# Reading a nanobody interface on a trigger factor domain protein

The target is a trigger factor C-terminal domain-containing protein from Candidatus Sungbacteria, and the sequence used may be just one domain of it. The site lies mostly on helices, with a short stretch of loop.

Target sequence: MDIAKITDAFRTNIIEELGLEILPDEQKLRLLDKMASLAETRLMIRVGEKLSEAERAEFSNLMTEGDSEKIFAWLAGHGINVEEWLLEEVARLKSELQEQAKAVD

The binder is a 124-residue nanobody, starting as: QVQLQQSGGGLVQAGGSLRLSCAASGRTDDIRGMGWFRQAPGKEREFVGGIRLSSGNPTYADSVRGRFTISRDDAKATVYLQMNSLKPEDTAVYYCATSSSWLFFKYGSGIGIWGQGTQVTVSS

Numbering runs sequentially along each chain, not by an antibody scheme. The nanobody's CDR3 loop makes most of the starting contacts, while CDR2 reaches the target's backbone at M63 and E65. Every structure and shift in binding described here is computed, not measured.

## 1. W102Y

Binder W102, in CDR3, hydrogen-bonds to the backbone of target G66. What happens to binding if we introduce W102Y?

Predicted binding falls sharply, and the starting design remains the current lead. The variant has no reliable placement on the target. Tyrosine may be unable to reproduce the reach and hydrogen-bond geometry of the indole ring.

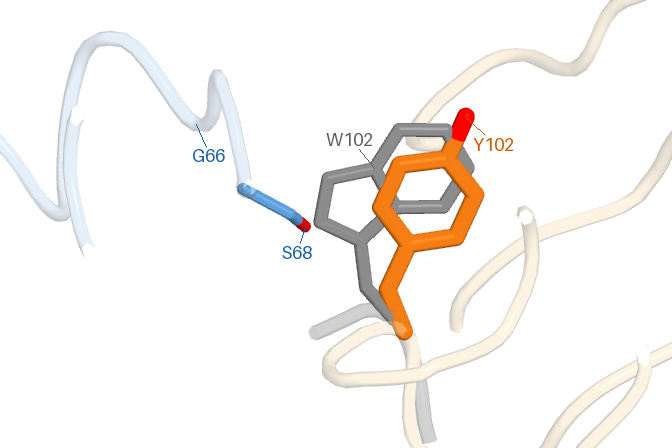
W102Y laid onto the earlier pose near target G66 and S68, with the old side chain gray, the new one orange and target residues blue. Throughout, dashed lines are the polar contacts of just the one model drawn; the description keeps to bonds found in a majority of the models.

## 2. G110K

Binder G110, in CDR3, grazes target R11, L32, D33 and A36. Which binds more strongly, G110K or the current lead?

The current lead, by a wide predicted margin. No convincing complex emerges, perhaps because a charged side chain is costly to bury here.

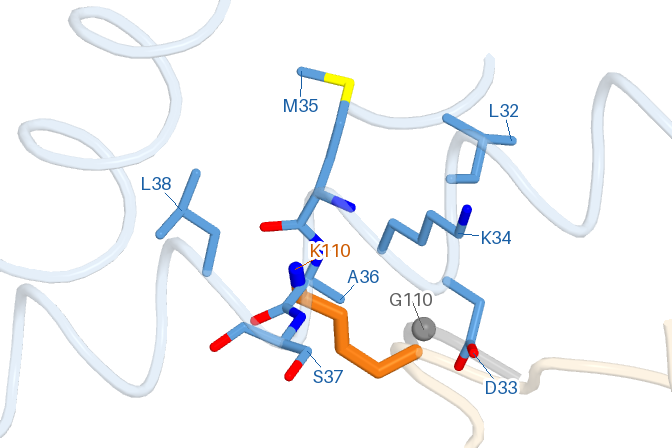
G110K laid onto the earlier pose, near target L32, D33 and A36.

## 3. R52N and I113R

Binder R52, in CDR2, hydrogen-bonds to the backbone of target M63, while I113 in CDR3 has no lasting contact. Do R52N and I113R diminish binding?

No, predicted binding is enhanced, and this variant becomes the current lead. Neither new residue holds a steady contact, though binder Y107 now rests against target S68. The contacts do not clearly explain the gain, and neither change can be credited alone.

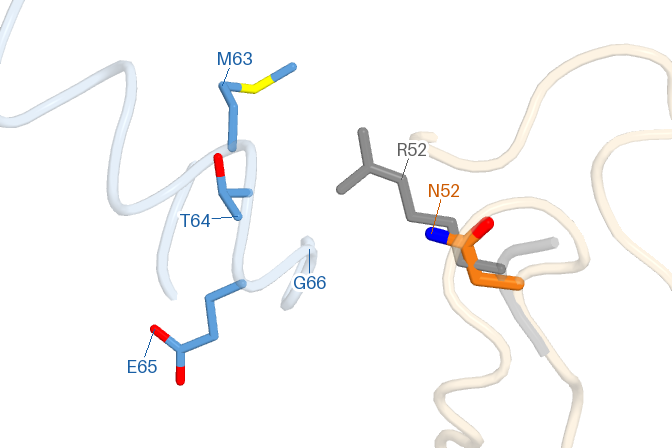
R52N beside target M63, T64, E65 and G66.

## 4. I111R and G112D

In CDR3, binder I111 and G112 skim target L29, and G112 also skims D33. Suppose we introduce I111R and G112D: how does binding respond?

It is predicted to decrease, so neither is kept. R111 lightly touches target R11 and D33, and D112 has no stable partner. The nanobody shifts: its Y107 gains target A4, but S100 loses its hydrogen bonds to target D33, and L103 its packing against E40. The new charges may pull the loop out of position.

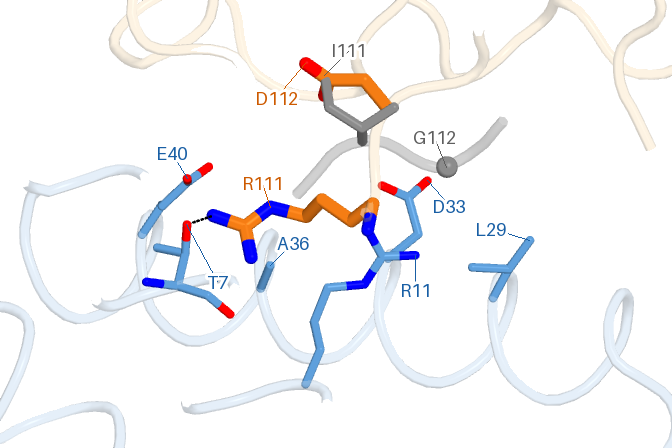
I111R and G112D with target R11, L29 and D33.

## 5. F104Y and G112V

Binder F104, in CDR3, nestles among target E40, L43, F72, V82 and L86, while G112 brushes L29 and D33. How does F104Y with G112V rank against the current lead?

The current lead is predicted to bind far more strongly, and the variant finds no dependable pose. A hydroxyl may be unwelcome in this largely hydrophobic pocket, though valine could also strain the loop.

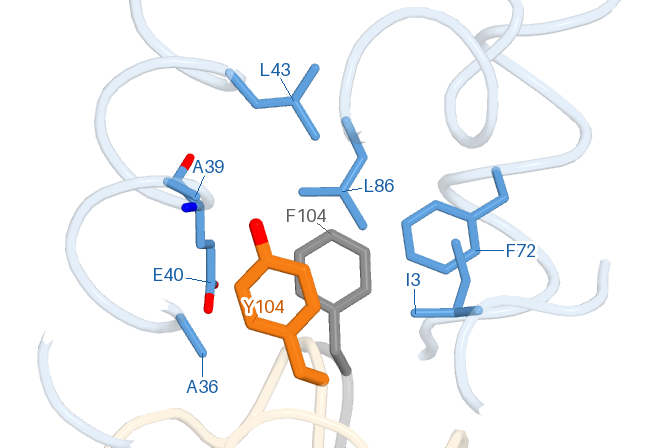
F104Y laid onto the earlier pose, among target E40, L43, F72 and L86.

## 6. S99M and L103R

In CDR3, binder S99 grazes target D33. Binder L103 lies against target E40, M44, S68, I71 and F72, and its backbone hydrogen-bonds to S68. Is binding diminished with S99M and L103R?

Yes, greatly in the prediction, with no trustworthy bound arrangement. Arginine probably suits leucine's greasy surroundings poorly, but methionine's part cannot be separated out.

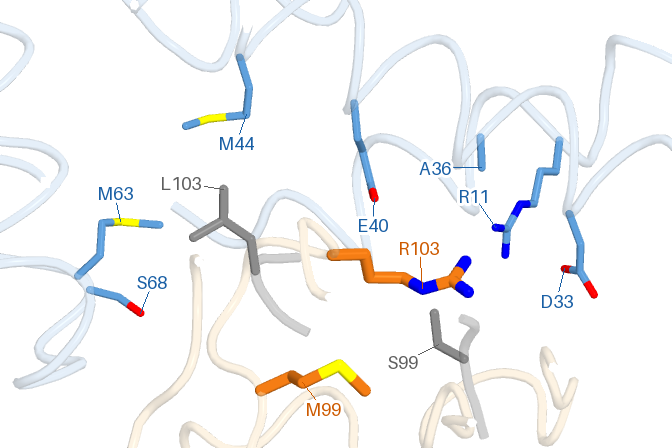
L103R and S99M with target D33, E40, M44 and S68.

## 7. D30Y, S99N and G112R

Binder D30, in CDR1, just reaches target K34. Binder S99 and G112 brush target D33, and G112 also L29. What follows from D30Y, S99N and G112R?

Computed binding drops steeply, and the complex is no longer well defined. The faint original contacts explain little, though larger side chains may crowd CDR3.

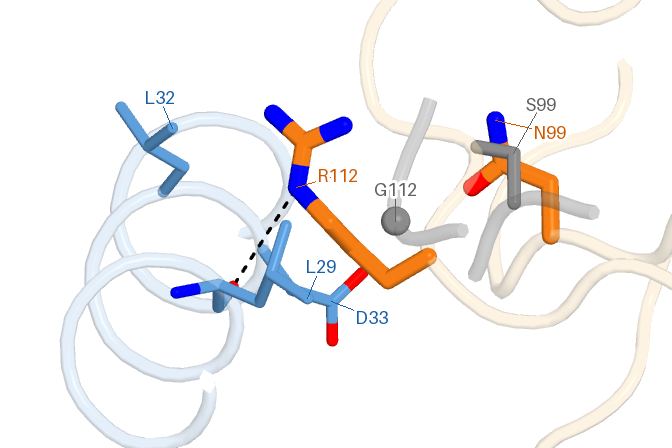
G112R and S99N near target L29, L32 and D33.

## 8. S99H and W102A

Binder S99 sits at the edge of target D33, and W102 bonds to the backbone of target G66. Which is stronger, the current lead or S99H with W102A?

The prediction heavily favors the current lead and cannot place the variant with confidence. Losing the indole is a plausible cause, consistent with W102Y, although histidine may contribute.

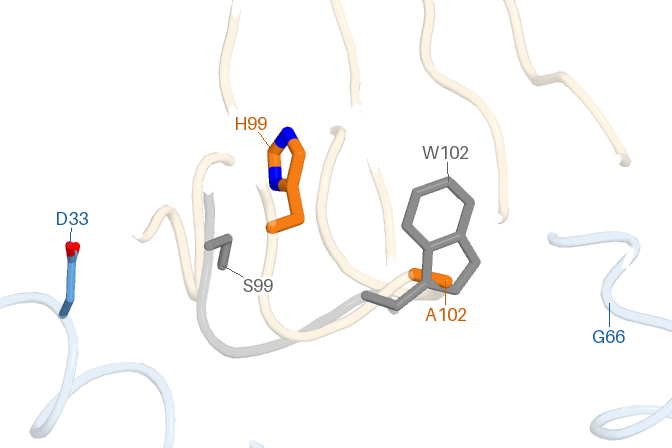
W102A and S99H with target D33 and G66.

## 9. F104L, K106Q and Y107W

In CDR3, binder F104 occupies the pocket by target F72 and L86, K106 forms a salt bridge with target E69, and Y107 leans on target I3, S68 and F72. Do F104L, K106Q and Y107W weaken binding?

Yes, modelled binding is much weaker, with no settled pose. Removing a charge pair while reshaping the neighboring packing may be too disruptive, but no single change can be blamed.

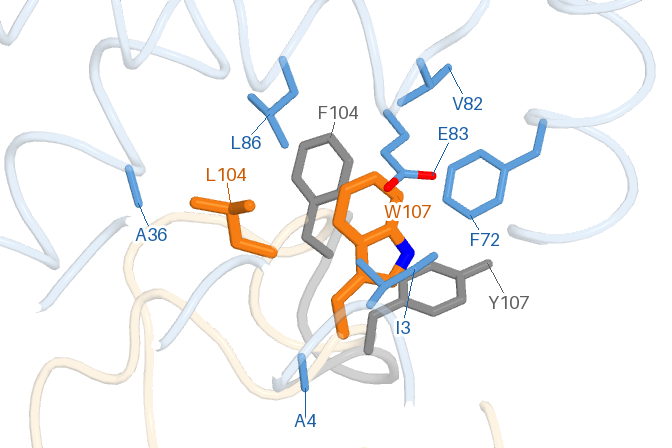
Y107W and F104L among target I3, F72, V82 and L86.

## 10. G110F

Binder G110 makes only glancing contact with target D33 and A36. What does G110F do to binding?

Predicted binding increases, and G110F joins R52N and I113R in the current lead. The ring packs against target T7, F10, A36 and L86. It seems to fill a mostly nonpolar hollow that glycine leaves empty and lysine suits poorly.

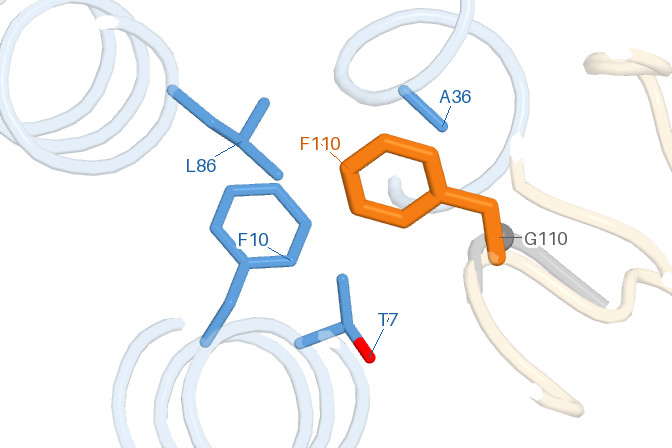
G110F with target T7, F10, A36 and L86.

## 11. S101N

Binder S101, in CDR3, hydrogen-bonds to target E40. Does S101N or the current lead bind more strongly?

The current lead is expected to be far stronger. N101 touches target E40 but lacks the hydrogen bond, suggesting that the longer side chain is badly positioned in this version of the loop.

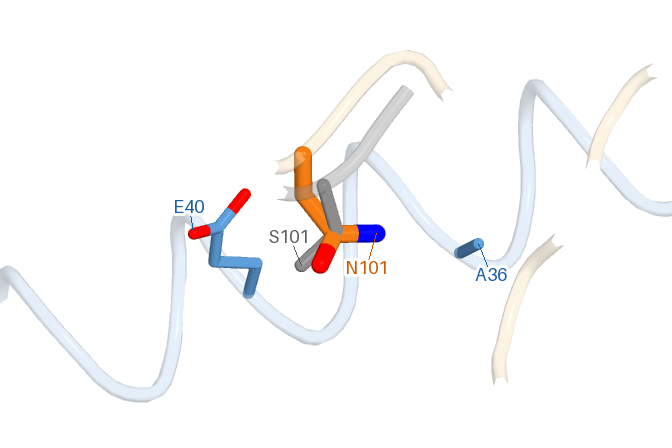
S101N beside target A36 and E40.

## 12. S109D

Binder S109, in CDR3, sits against target T7 and hydrogen-bonds to it. Is binding diminished by S109D?

Yes, the predicted loss is large. D109 rests on target A4 instead and comes close to target D8. In this setting, it apparently trades a hydrogen bond for repulsion between acids.

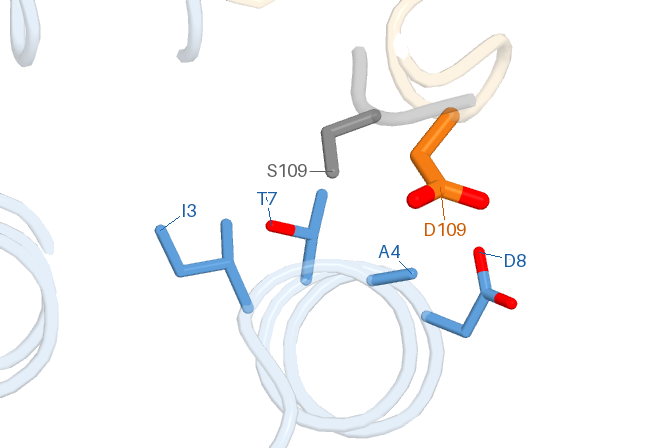
S109D near target A4, T7 and D8.

## 13. W102Y and S109W

Binder W102 bonds to the target's G66 backbone, and S109 to its T7. What happens when W102Y and S109W arrive together?

Predicted binding decreases sharply, leaving no credible pose. W102Y is damaging alone in an earlier lead, so this says little about tryptophan at 109.

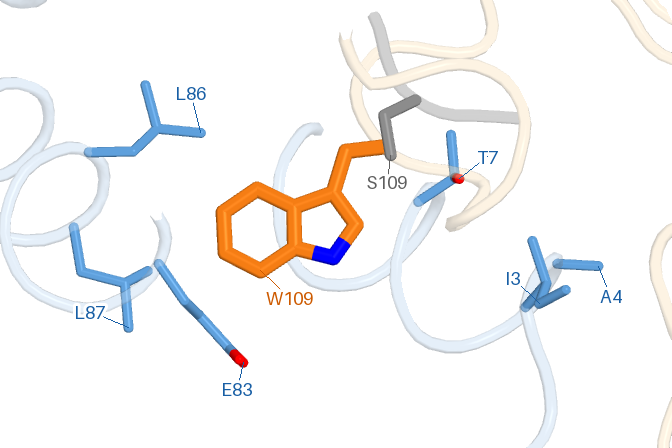
S109W with target I3, A4, T7 and L86.

## 14. D29S, S101N and F110L

Binder D29, in CDR1, has no persistent contact. Binder S101 bonds to target E40, and F110 meets target T7, F10, A36 and L86. Where does a variant with D29S, S101N and F110L rank?

Far below the current lead in predicted binding. S29 stays unengaged, N101 again touches target E40 without bonding, and L110 keeps only target A36 and L86. These losses seem to outweigh any relief from binder R27 no longer lying near target R30.

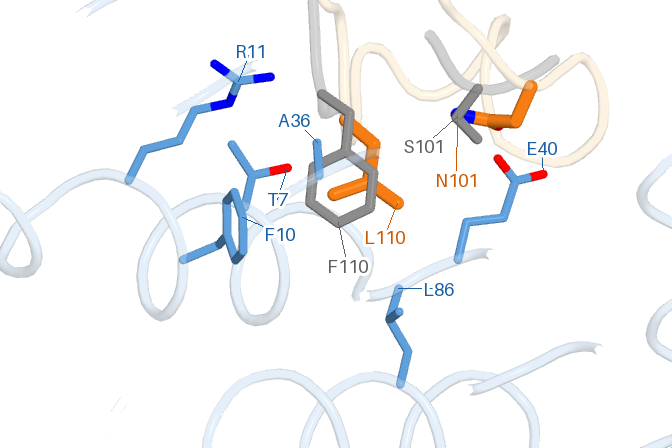
F110L and S101N with target F10, A36, E40 and L86.

## 15. N52V and Y107V

Binder N52 brushes target M63, while Y107 covers target I3 and F72. Does binding suffer with N52V and Y107V?

Yes, severely by the computation, which finds no secure placement. Valine may be too short to replace the ring, though N52V could also matter.

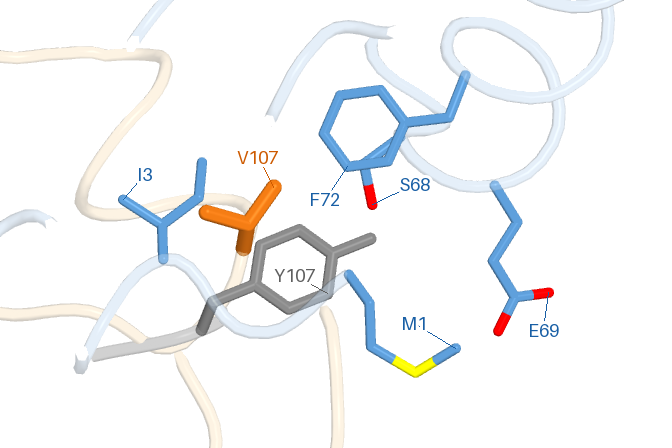
Y107V near target I3, S68, E69 and F72.

## 16. S101N, S109D and F110L

Binder S101 and S109 hydrogen-bond to target E40 and T7 respectively, and F110 contacts target T7, F10, A36 and L86. What if we introduce S101N, S109D and F110L together?

Predicted binding increases greatly, and all three enter the current lead. N101 now bonds to target D33 through both backbone and side chain, and lies against A36 and S37. D109 keeps the bond to target T7, and L110 contacts target T7, F10 and A36.

Elsewhere, binder S55 meets target T64, and the backbones of binder S100 and W102 gain bonds to target S37 and E40 respectively. Binder F104 loses target I3 and F72, and binder R27 no longer sits near the like-charged target R30.

S101N and S109D each fare badly alone, as does S101N with F110L and D29S. The likely explanation is that the loop reseats only when these changes act together.

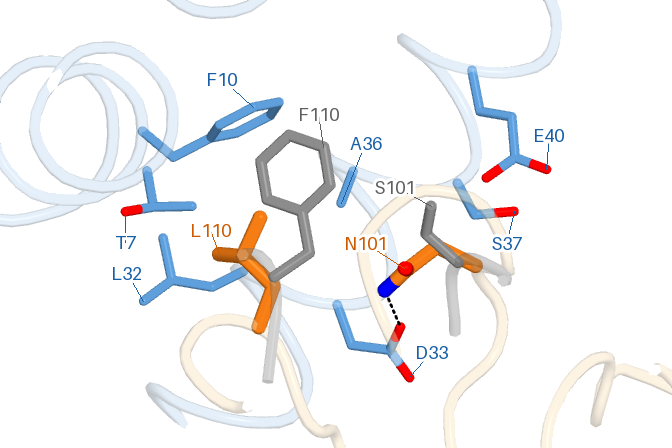
F110L and S101N with target T7, F10, D33, A36 and S37.

## 17. N101I and W102F

Binder N101 bonds to target D33, and W102 to target E40 and G66. Which binds better, N101I with W102F or the current lead?

The current lead is predicted to be much stronger, and the variant's position is uncertain. Neither new side chain can hydrogen-bond, which probably undermines this polar stretch.

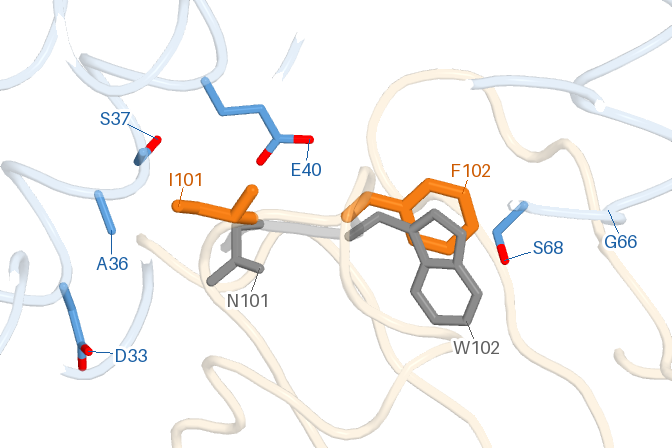
N101I and W102F with target D33, S37, E40 and G66.

## 18. Y107V

Binder Y107 rests on target I3, S68 and F72. Is binding diminished by Y107V alone?

Yes, predicted binding is far lower, with no reliable complex, so tyrosine stays. With the change isolated, it appears that valine cannot span the surface the ring covers.

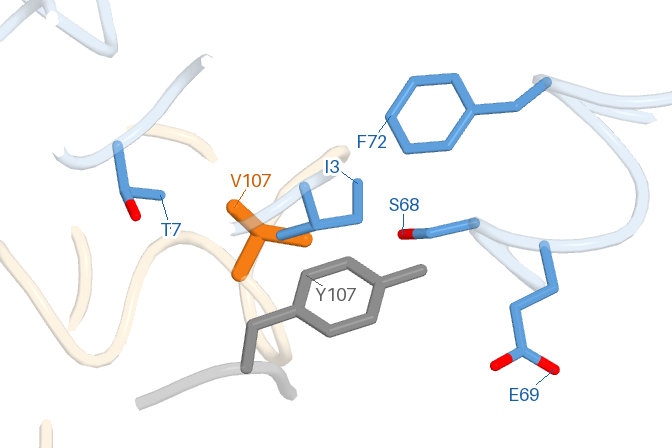
Y107V laid onto the earlier pose, near target I3, S68 and F72.

## What this target wants

The best design is variant 16, which has a confidently modelled interface and is predicted to bind far better than the start. It differs from the start by R52N, S101N, S109D, G110L and I113R.

Final sequence: QVQLQQSGGGLVQAGGSLRLSCAASGRTDDIRGMGWFRQAPGKEREFVGGINLSSGNPTYADSVRGRFTISRDDAKATVYLQMNSLKPEDTAVYYCATSSNWLFFKYGDLIGRWGQGTQVTVSS

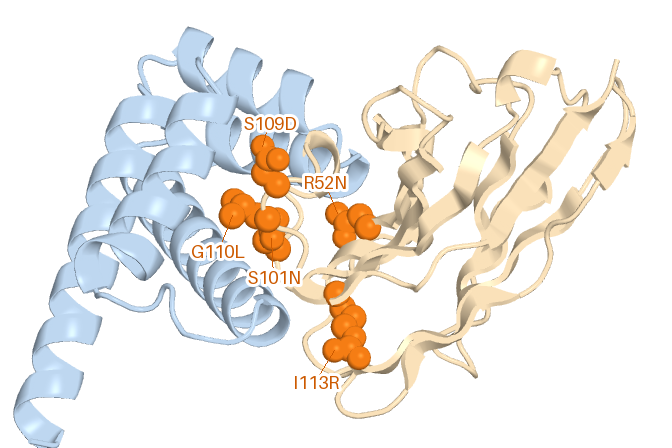
The whole final complex, with the target pale blue, the binder pale orange and side chains that differ from the start as orange spheres.

The predictions favor a CDR3 that lays hydrophobic side chains along the target's helices. Binder L103 meets target I71 and F72, F104 meets target I6, A36 and L86, and Y107 meets target I3, S68 and F72. Binder position 110 favors a nonpolar group facing target F10 and A36: phenylalanine, or leucine when N101 and D109 accompany it.

Polar contacts surround this core. The predictions favor tryptophan at binder 102 for the target's G66 backbone, and small hydrogen-bonding residues at 100, 101 and 109 for target D33, S37 and T7. Binder S55 and N57 bond to the backbone of target T64, while binder K106 and R113 pair with target E69 and E26, although none of these is tested alone.

The predictions disfavor lysine at 110, tyrosine at 102 and valine at 107. Variants that add charge or polarity at 103 or 104, or enlarge 99 or 112, also fare poorly, though always alongside other changes. They favor N101, D109 and L110 as a set, so a change that loses alone can still be worth trying with its neighbors.